Side-chain substitutions in a minibinder against a GrpB family protein

The target is a GrpB family protein from Bacteroidota: MIEIVAYNALWAKDFLQQKEKIQNALEGNALAVHHIGSTSVPHLAAKNIIDIQVTVAEFTNEIERGLNRIGYKRLHHILSDHRPQGYDHLSEKQLSKWFFISNEPAVNLHVRLQHSFNQRYALLCRDYLRAHPYAAKAYEEIKKQLAKHFQNDIDAYYDIKDPVFDVIMSGAELWSEKVGWKPQMAE

The starting binder is: MGYDEEMVLKFEGDPKALAKWLFFNIEYYSEEDIRELLERYKDVPEVKEALMEMIIIHKDRYRGP

Modelled complex:
């Protein structure tokens, strides 16, 4: 069952604790560690799962072993992000990722390549929603209504949410051009 | 099937143990494997709930935010 919960101010603290563990385990292999996803947008209701992005120069077994040591498990069948609508020209490398989970706290950890489309895209979405509270609130309401009306239909929830996200990101891309937005390595 | 059916059968008589074992071993299951198991255990609440959460985790791979 998909449940949307009120914004929890402790999500930022939980992220910082995980960031420290990840940086210690990966050392120089972690070029950046970012809080991403809906839990990184203040005042936004979300699923109680923290999304973290780790930026790396290349995918290596050392990265997987380091993350395993601190309780993250890699889902080996997940090798890439979803291709957004209108981006048929992107190479597979631009969408490549390794995906890990942990349970306490619940974390989805995305390992993405520096300079790749998907690494930039996650940060752009976060910063756009942080800067546009009405867009963030509309997205929240859509997710709440999807969870309410499709409680036991996981496919309906994601089949609808994914193209809504593409609509949001169309606005985010225009905003990024207008304001000269650039991804930051620091939080 | 990409999963260890012998281990699944080993825990079949203990729904809570099976649910915990499946979730602990999520890294070895594709979404297709999980959906096959979900059809088998749709009437076993603890296992069904774990399998549904595993599907949600696989679906979350599309999340930027």
């Amino acid at each position: 069952m998909i449940e949307i919960v009120a914004y929890n101010a402790l999500w930022a603290k939980d992220f910082l604790q995980q960031k420290e563990k990840i940086q210690n385990a990966l050392e120089g292999n972690a070029l950046a560690v970012h809080h991403i996803g809906s839990t990184s947008v203040p005042h936004l209701a979300a699923k109680n799962i923290i999304d973290i992005q780790v930026t790396v120069a290349e995918f290596t077994n050392e990265i997987e072993r380091g993350l395993n040591r601190i309780g993250y498990k890699r889902l080996h069948h997940i090798l890439s992000d979803h291709r957004p609508q209108g981006y048929d020209h992107l190479s597979e490398k631009q969408l490549s990722k390794w995906f890990f989970i942990s349970n306490e706290p619940a974390v989805n950890l995305h390992v993405r390549l520096q300079h790749s489309f998907n690494q930039r895209y996650a940060l752009l979405c976060r910063d756009y929603l942080r800067a546009h509270p009405y867009a963030a609130k509309a997205y929240e309401e859509i997710k709440k209504q999807l969870a309410k009306h499709f409680q036991n239909d996981i496919d309906a929830y994601y089949d609808i949410k994914d193209p809504v996200f593409d609509v949001i990101m169309s606005g985010a891309e225009l905003w990024s051009e207008k304001v000269g937005w650039k991804p930051q390595m620091a939080e | 099937m990409g999963y260890d059916e012998e281990m699944v059968l080993k825990f079949e008589g203990d729904p809570k143990a099976l649910a915990k074992w499946l979730f602990f071993n999520i890294e070895y299951y594709s979404e297709e494997d999980i959906r096959e198991l979900l059809e088998r255990y749709k009437d076993v609440p603890e296992v069904k709930e774990a399998l549904m959460e595993m599907i949600i985790i696989h679906k979350d791979r599309y999340r930027g935010p």

All structures and outcomes here are computed predictions, untested by experiment.

1. The first mutant is R61→A, in binder helix 4, where arginine rests against target I78 and makes a backbone hydrogen bond to target K97. The modelled interface improves greatly. Alanine keeps both contacts and adds target F99, while binder E27 and Y62 gain backbone hydrogen bonds with target H76 and H82, respectively. A small side chain probably lets the binder settle against this hydrophobic patch. This mutant becomes the working design.

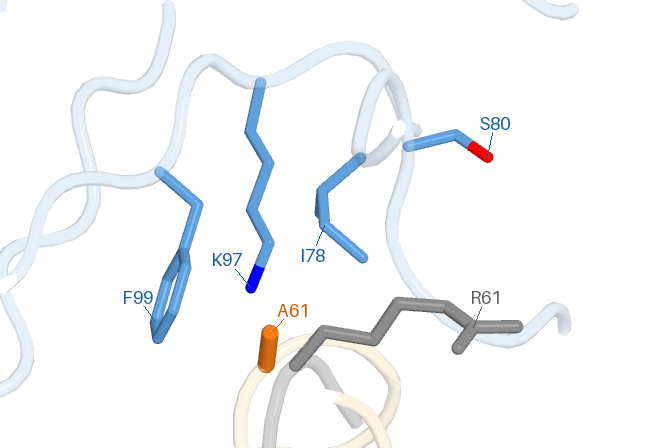
R61→A beside target I78, K97 and F99, with the old side chain gray, the new one orange and target residues blue. Each close-up shows one of several predicted models, with close polar atoms joined by dashes; the text goes by what most predictions agree on, which may be fewer bonds.

2. Y29→F removes the hydroxyl from a binder loop residue that only grazes target H77. Predicted binding is essentially unchanged, so the working design stands. Phenylalanine makes the same glancing contact, suggesting that the hydroxyl contributes little.

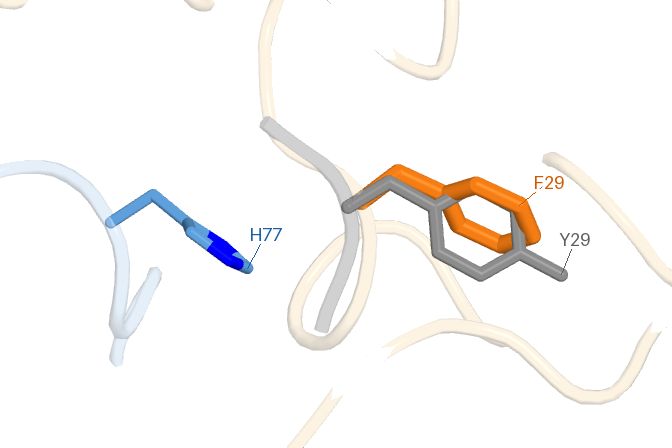
Y29→F next to target H77.

3. F23→M + F24→S + I26→V alters helix 2, where binder F23 brushes target N103, the F24 backbone bonds to target K73, and I26 lies against target L75 and I101. The modelled interface holds steady, and the mutant is set aside. Methionine has no lasting contact and valine scarcely reaches I101, but serine retains the backbone bond, which apparently needs no aromatic ring.

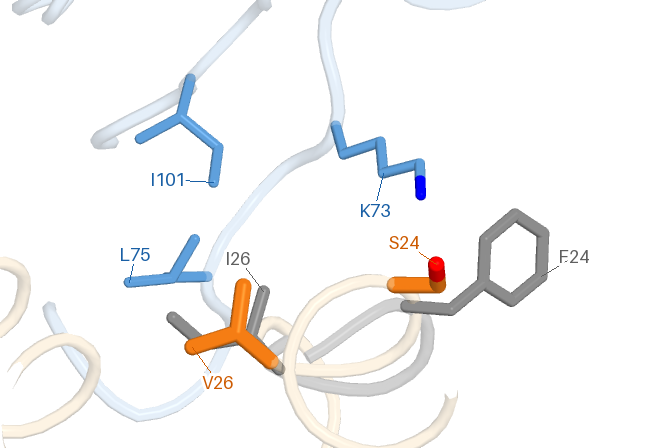
I26→V and F24→S with target K73, L75 and I101.

4. E36→Q + M52→K + P65→F spans helix 3, helix 4 and the binder's tail. E36 has no stable target partner, M52 touches target M1 and I154, and P65 meets target G37 and F165 while its backbone bonds to target Y139 and K161. Predicted binding stays about level, and nothing is kept. Lysine preserves methionine's contacts. Phenylalanine loses the backbone bonds but adds target S38, C125 and R126, possibly an even trade.

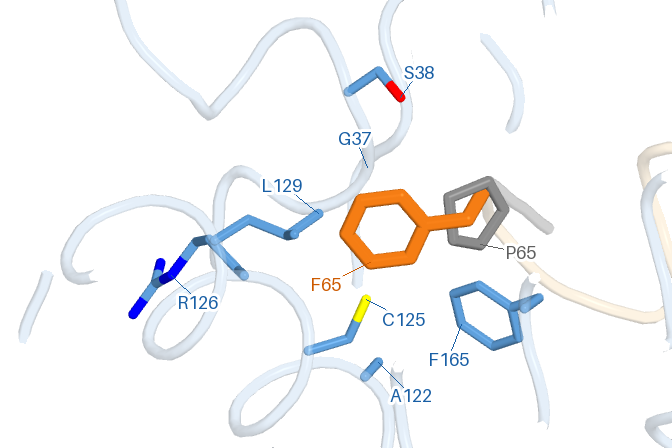
P65→F among target G37, S38, C125, R126 and F165.

5. Y62→T replaces a helix 4 tyrosine that leans on target D81 and H82 and pairs backbones with H82. The substitution is predicted to strengthen binding and joins the working design. Threonine retains the D81 contact and the backbone bond, and binder P65 gains target C125, although binder K59 loses its salt bridge to target D155. The smaller residue may fit more easily against this target loop.

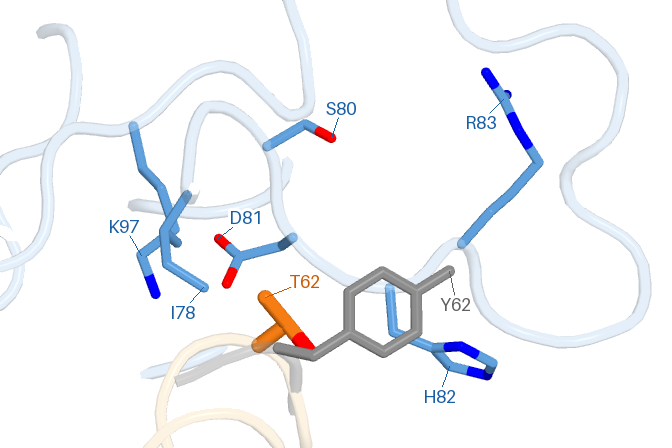
Y62→T near target S80, D81 and H82.

6. I56→M + D60→T + P65→T changes helix 4 and the tail. Binder I56 touches target M1, I2 and I154, D60 forms a salt bridge with target K47 and a hydrogen bond with target Y158, and P65 nestles against target G37, C125 and F165. The modelled interface deteriorates sharply, and the mutant is dropped. M56 retains only I2, T60 replaces the salt bridge with a hydrogen bond, and T65 loses C125, F165 and its backbone bonds. Lost charge pairing and lost hydrophobic contact are both plausible causes, but they cannot be separated here.

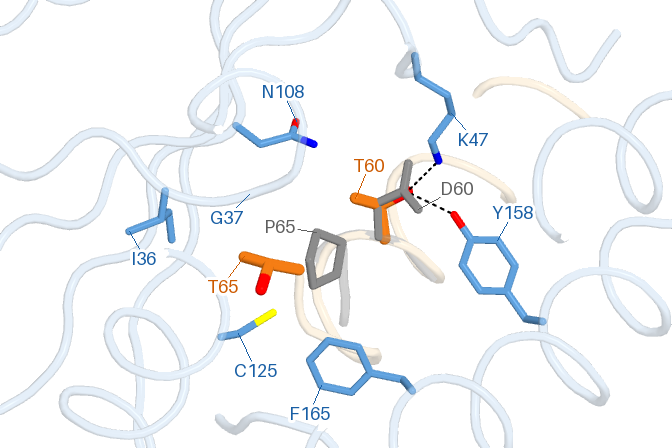
P65→T and D60→T with target G37, K47, C125, Y158 and F165.

7. F23→L swaps the helix 2 ring that skims target N103. There is no appreciable change in predicted binding, and F23 stays. Leucine finds no steady partner, consistent with a position at the edge of the interface.

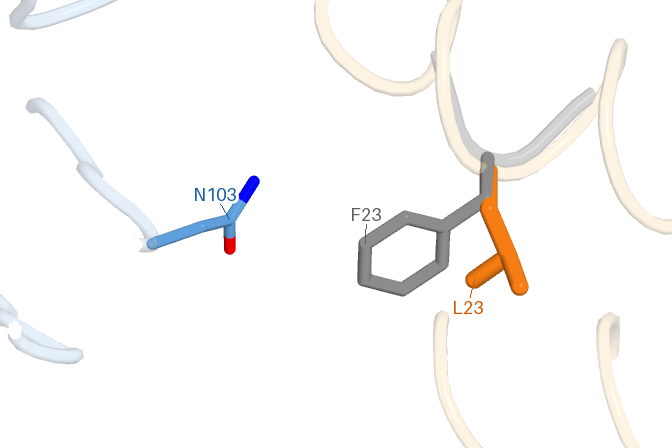
F23→L beside target N103.

8. I26→M puts a flexible chain in helix 2, where isoleucine touches target L75. The modelled interface is about as good as before, so the substitution is not adopted. Methionine reaches target I101 as well, but that contact seems to add little.

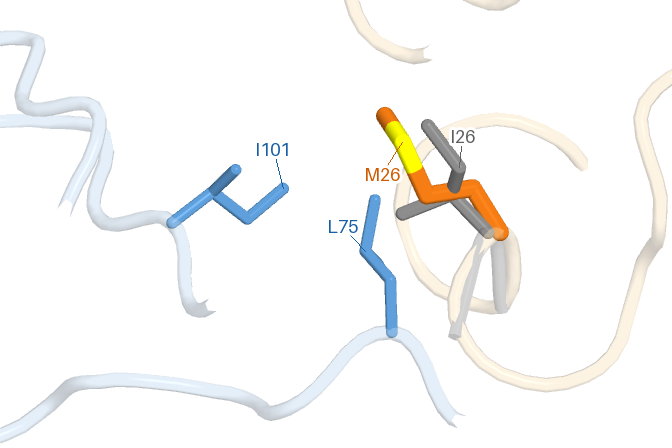
I26→M with target L75 and I101.

9. I26→F offers target L75 an aromatic ring in place of the same isoleucine. Predicted binding hardly moves, and I26 remains. Phenylalanine spans target L75 and I101, so this patch appears to accept several hydrophobic shapes without a clear preference.

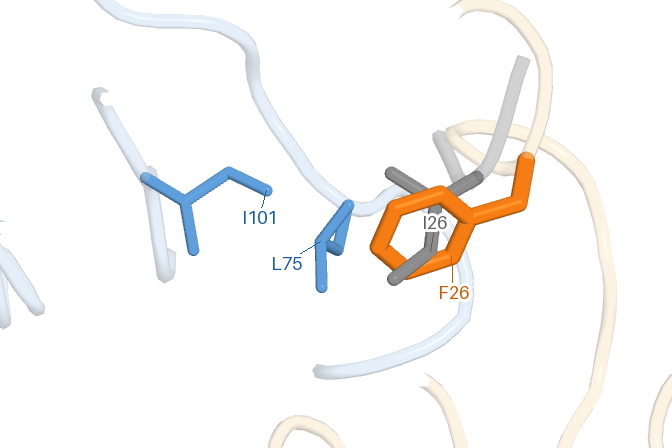
I26→F with target L75 and I101.

10. I26→V + I56→L + G64→Q changes the binder isoleucine on target L75, the one on target M1, I2 and I154, and a tail glycine whose backbone bonds to target K161. The combination is predicted to weaken binding and is discarded. Valine loses L75, leucine keeps its predecessor's partners, and glutamine adds target A122 and F165. These contacts offer no clear explanation. Since mutant 3 tolerates V26, altered shape at position 56 or reduced flexibility at 64 seems the likelier cause.

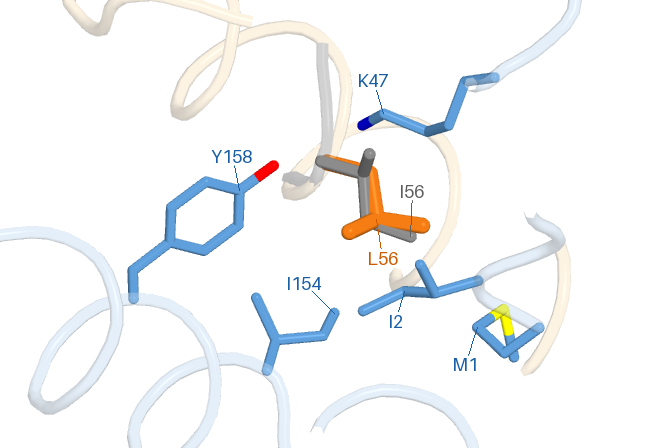
I56→L among target M1, I2 and I154.

11. E27→Q neutralizes a helix 2 residue that contacts target K73 and H76 and pairs backbones with H76. The modelled interface is much the same, and the working design keeps E27. Glutamine shifts toward target R74, hydrogen bonding to its backbone, but preserves the H76 pairing, which may be why little changes.

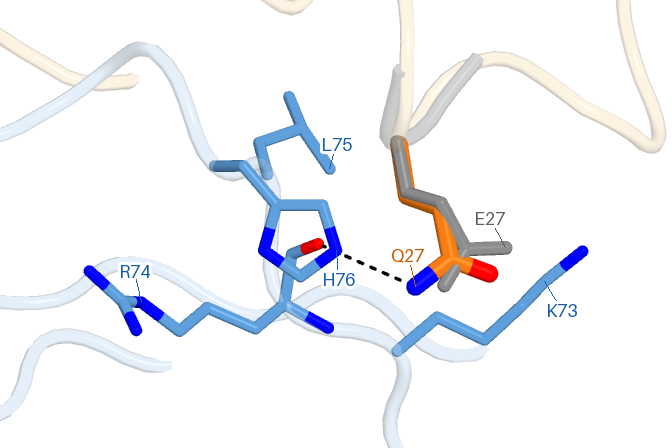
E27→Q alongside target K73, R74 and H76.

12. S30→G strips the side chain from a binder loop serine that sits against target H77 and bonds to it through the backbone. The predicted effect on binding is negligible, and S30 is retained. Glycine hardly meets H77, and binder E27 and Y28 lose hold of target H76, suggesting that this region tolerates some loosening.

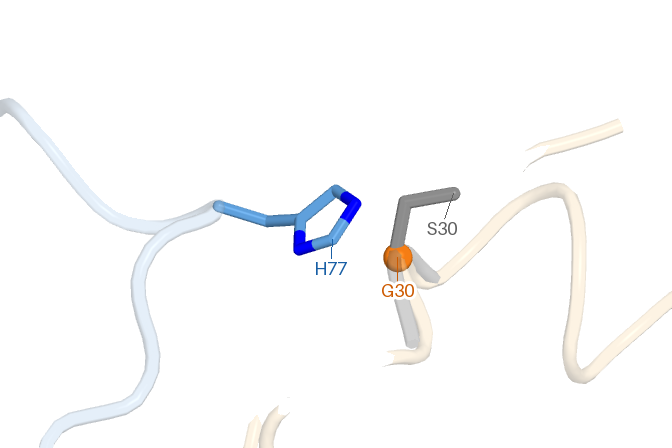
S30→G next to target H77.

13. F11→L + F24→D + Y29→F replaces three binder aromatics. F11 in helix 1 has no steady target contact, F24 bonds through its backbone to target K73, and Y29 grazes target H77. The modelled interface improves, and all three pass into the working design. Their own contacts are unchanged, but binder M1 now engages target H76 and H77, and binder E27 forms a salt bridge with K73. Aspartate near that lysine may help, as may a shift in helix 1, though neither substitution is tested alone.

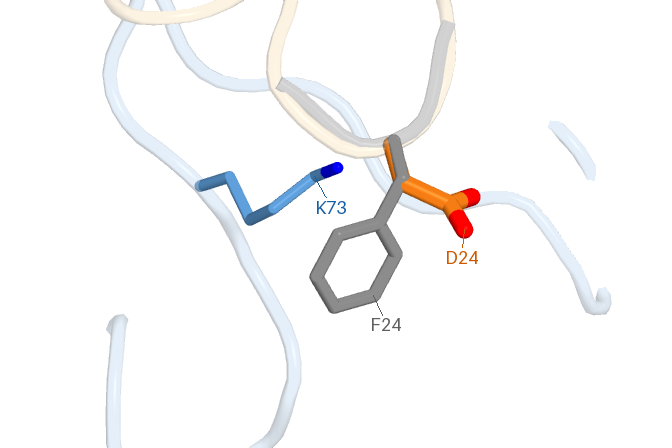
F24→D beside target K73.

14. R35→K exchanges the helix 3 arginine that forms a salt bridge with target D155. Predicted binding is comparable, so R35 stays. Lysine maintains the bridge, and binder K59 also pairs with D155. Either positive side chain seems to serve at position 35.

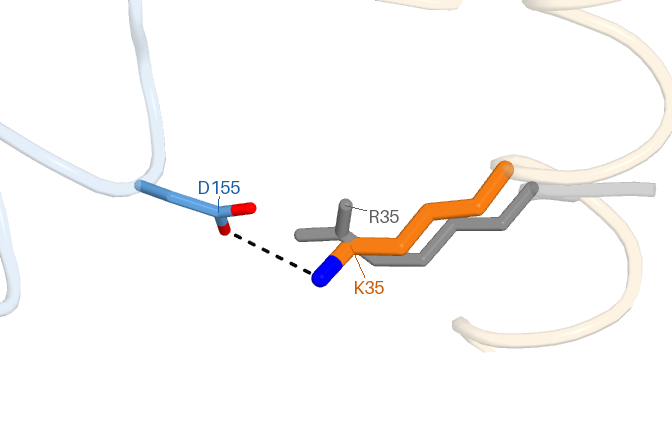
R35→K facing target D155.

15. M1→Y changes the binder's first residue, which lies on target H76 and makes a backbone bond to target H77. The modelled interface neither improves nor deteriorates, and methionine is kept. Tyrosine reproduces both interactions, implying that its ring offers nothing extra.

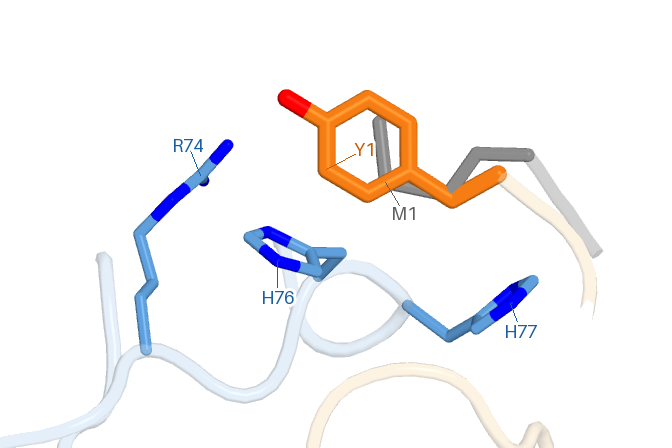
Binder M1→Y near target R74, H76 and H77.

16. E27→Q returns, now that the binder's glutamate has a salt bridge to target K73 besides its contacts with target H76. Binding is predicted to stay about the same, and the working design is unaltered. Glutamine gives up the bridge but keeps the other contacts, so that bridge alone is unlikely to explain the gain in mutant 13.

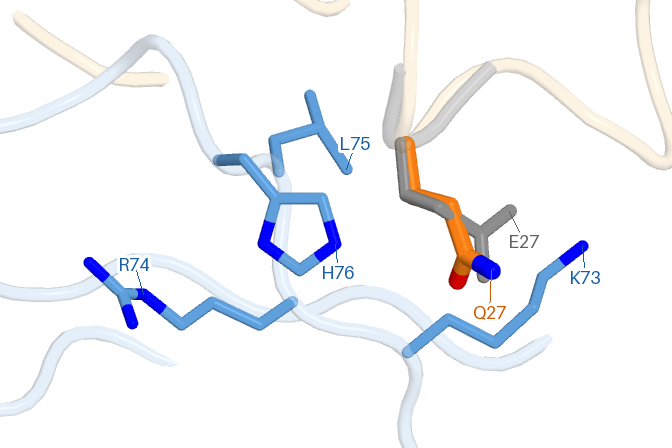
E27→Q with target K73, L75 and H76.

17. E27→Y places a ring at the same binder position, against target K73 and H76. The modelled interface shows no real change, and tyrosine is not carried forward. It stretches across target K73, R74, L75 and I101 and preserves the H76 backbone pairing. The wider contact may be offset by loss of the salt bridge and of binder D24's bond to K73.

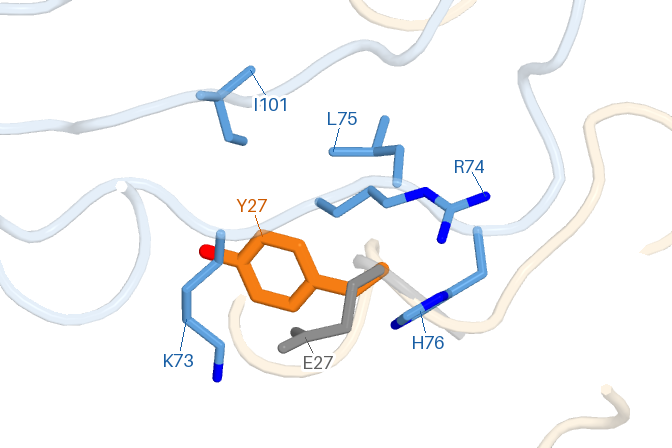
E27→Y among target K73, R74, L75, H76 and I101.

18. K59→L + A61→Q + G64→M alters helix 4 and the tail. Binder K59 rests on target Y158, A61 sits against target I78 and F99, and the G64 backbone bonds to target K161. This mutant is predicted to weaken binding greatly and is rejected. Leucine adds target I154, glutamine keeps alanine's partners, and methionine reaches target F165 but loses the K161 bond. Crowding at 61 or a distorted tail would fit earlier results, although no single cause is isolated.

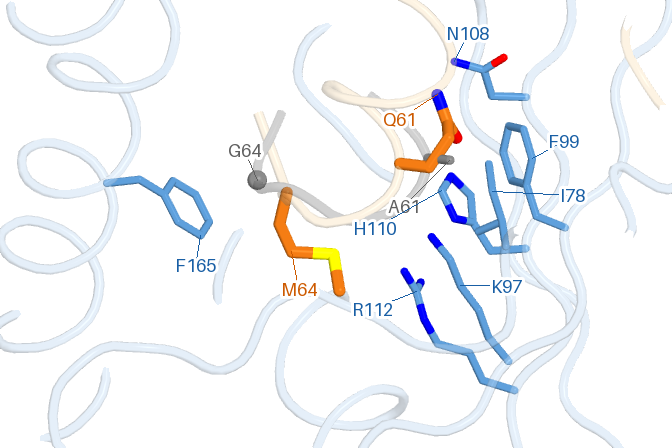
A61→Q and G64→M with target I78, K97, F99 and F165.

The best design overall carries F11→L + F24→D + Y29→F + R61→A + Y62→T and is predicted to bind far better than the start, with a confidently modelled interface: MGYDEEMVLKLEGDPKALAKWLFDNIEYFSEEDIRELLERYKDVPEVKEALMEMIIIHKDATRGP

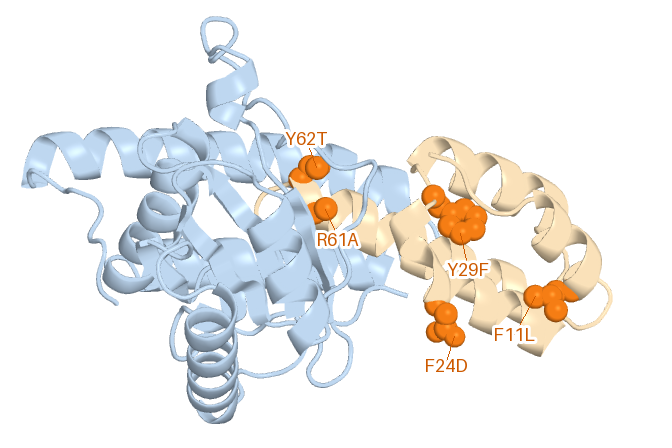
The whole complex, with the target pale blue, the binder pale orange and side chains that differ from the start as orange spheres.

Against this target, the predictions favor an interface carried by binder helix 4 and the tail. The clearest preferences are for compact side chains: alanine at 61 against target I78 and F99, and threonine at 62 beside target D81 and H82. They also favor retaining I56 on target I2 and I154, acidic D60 opposite target K47, K59 on target Y158, and the G64 and P65 tail near target K161 and F165, although that evidence comes only from combined substitutions.

Elsewhere the predictions are permissive. Binder position 35 takes either positive residue opposite target D155, position 26 accepts varied hydrophobic residues near target L75, and position 27 needs no charge. L11, D24 and F29 are favored as a set. The changes to avoid are a return to bulky residues at 61 or 62 and combinations that disturb helix 4 while removing D60's charge or replacing G64.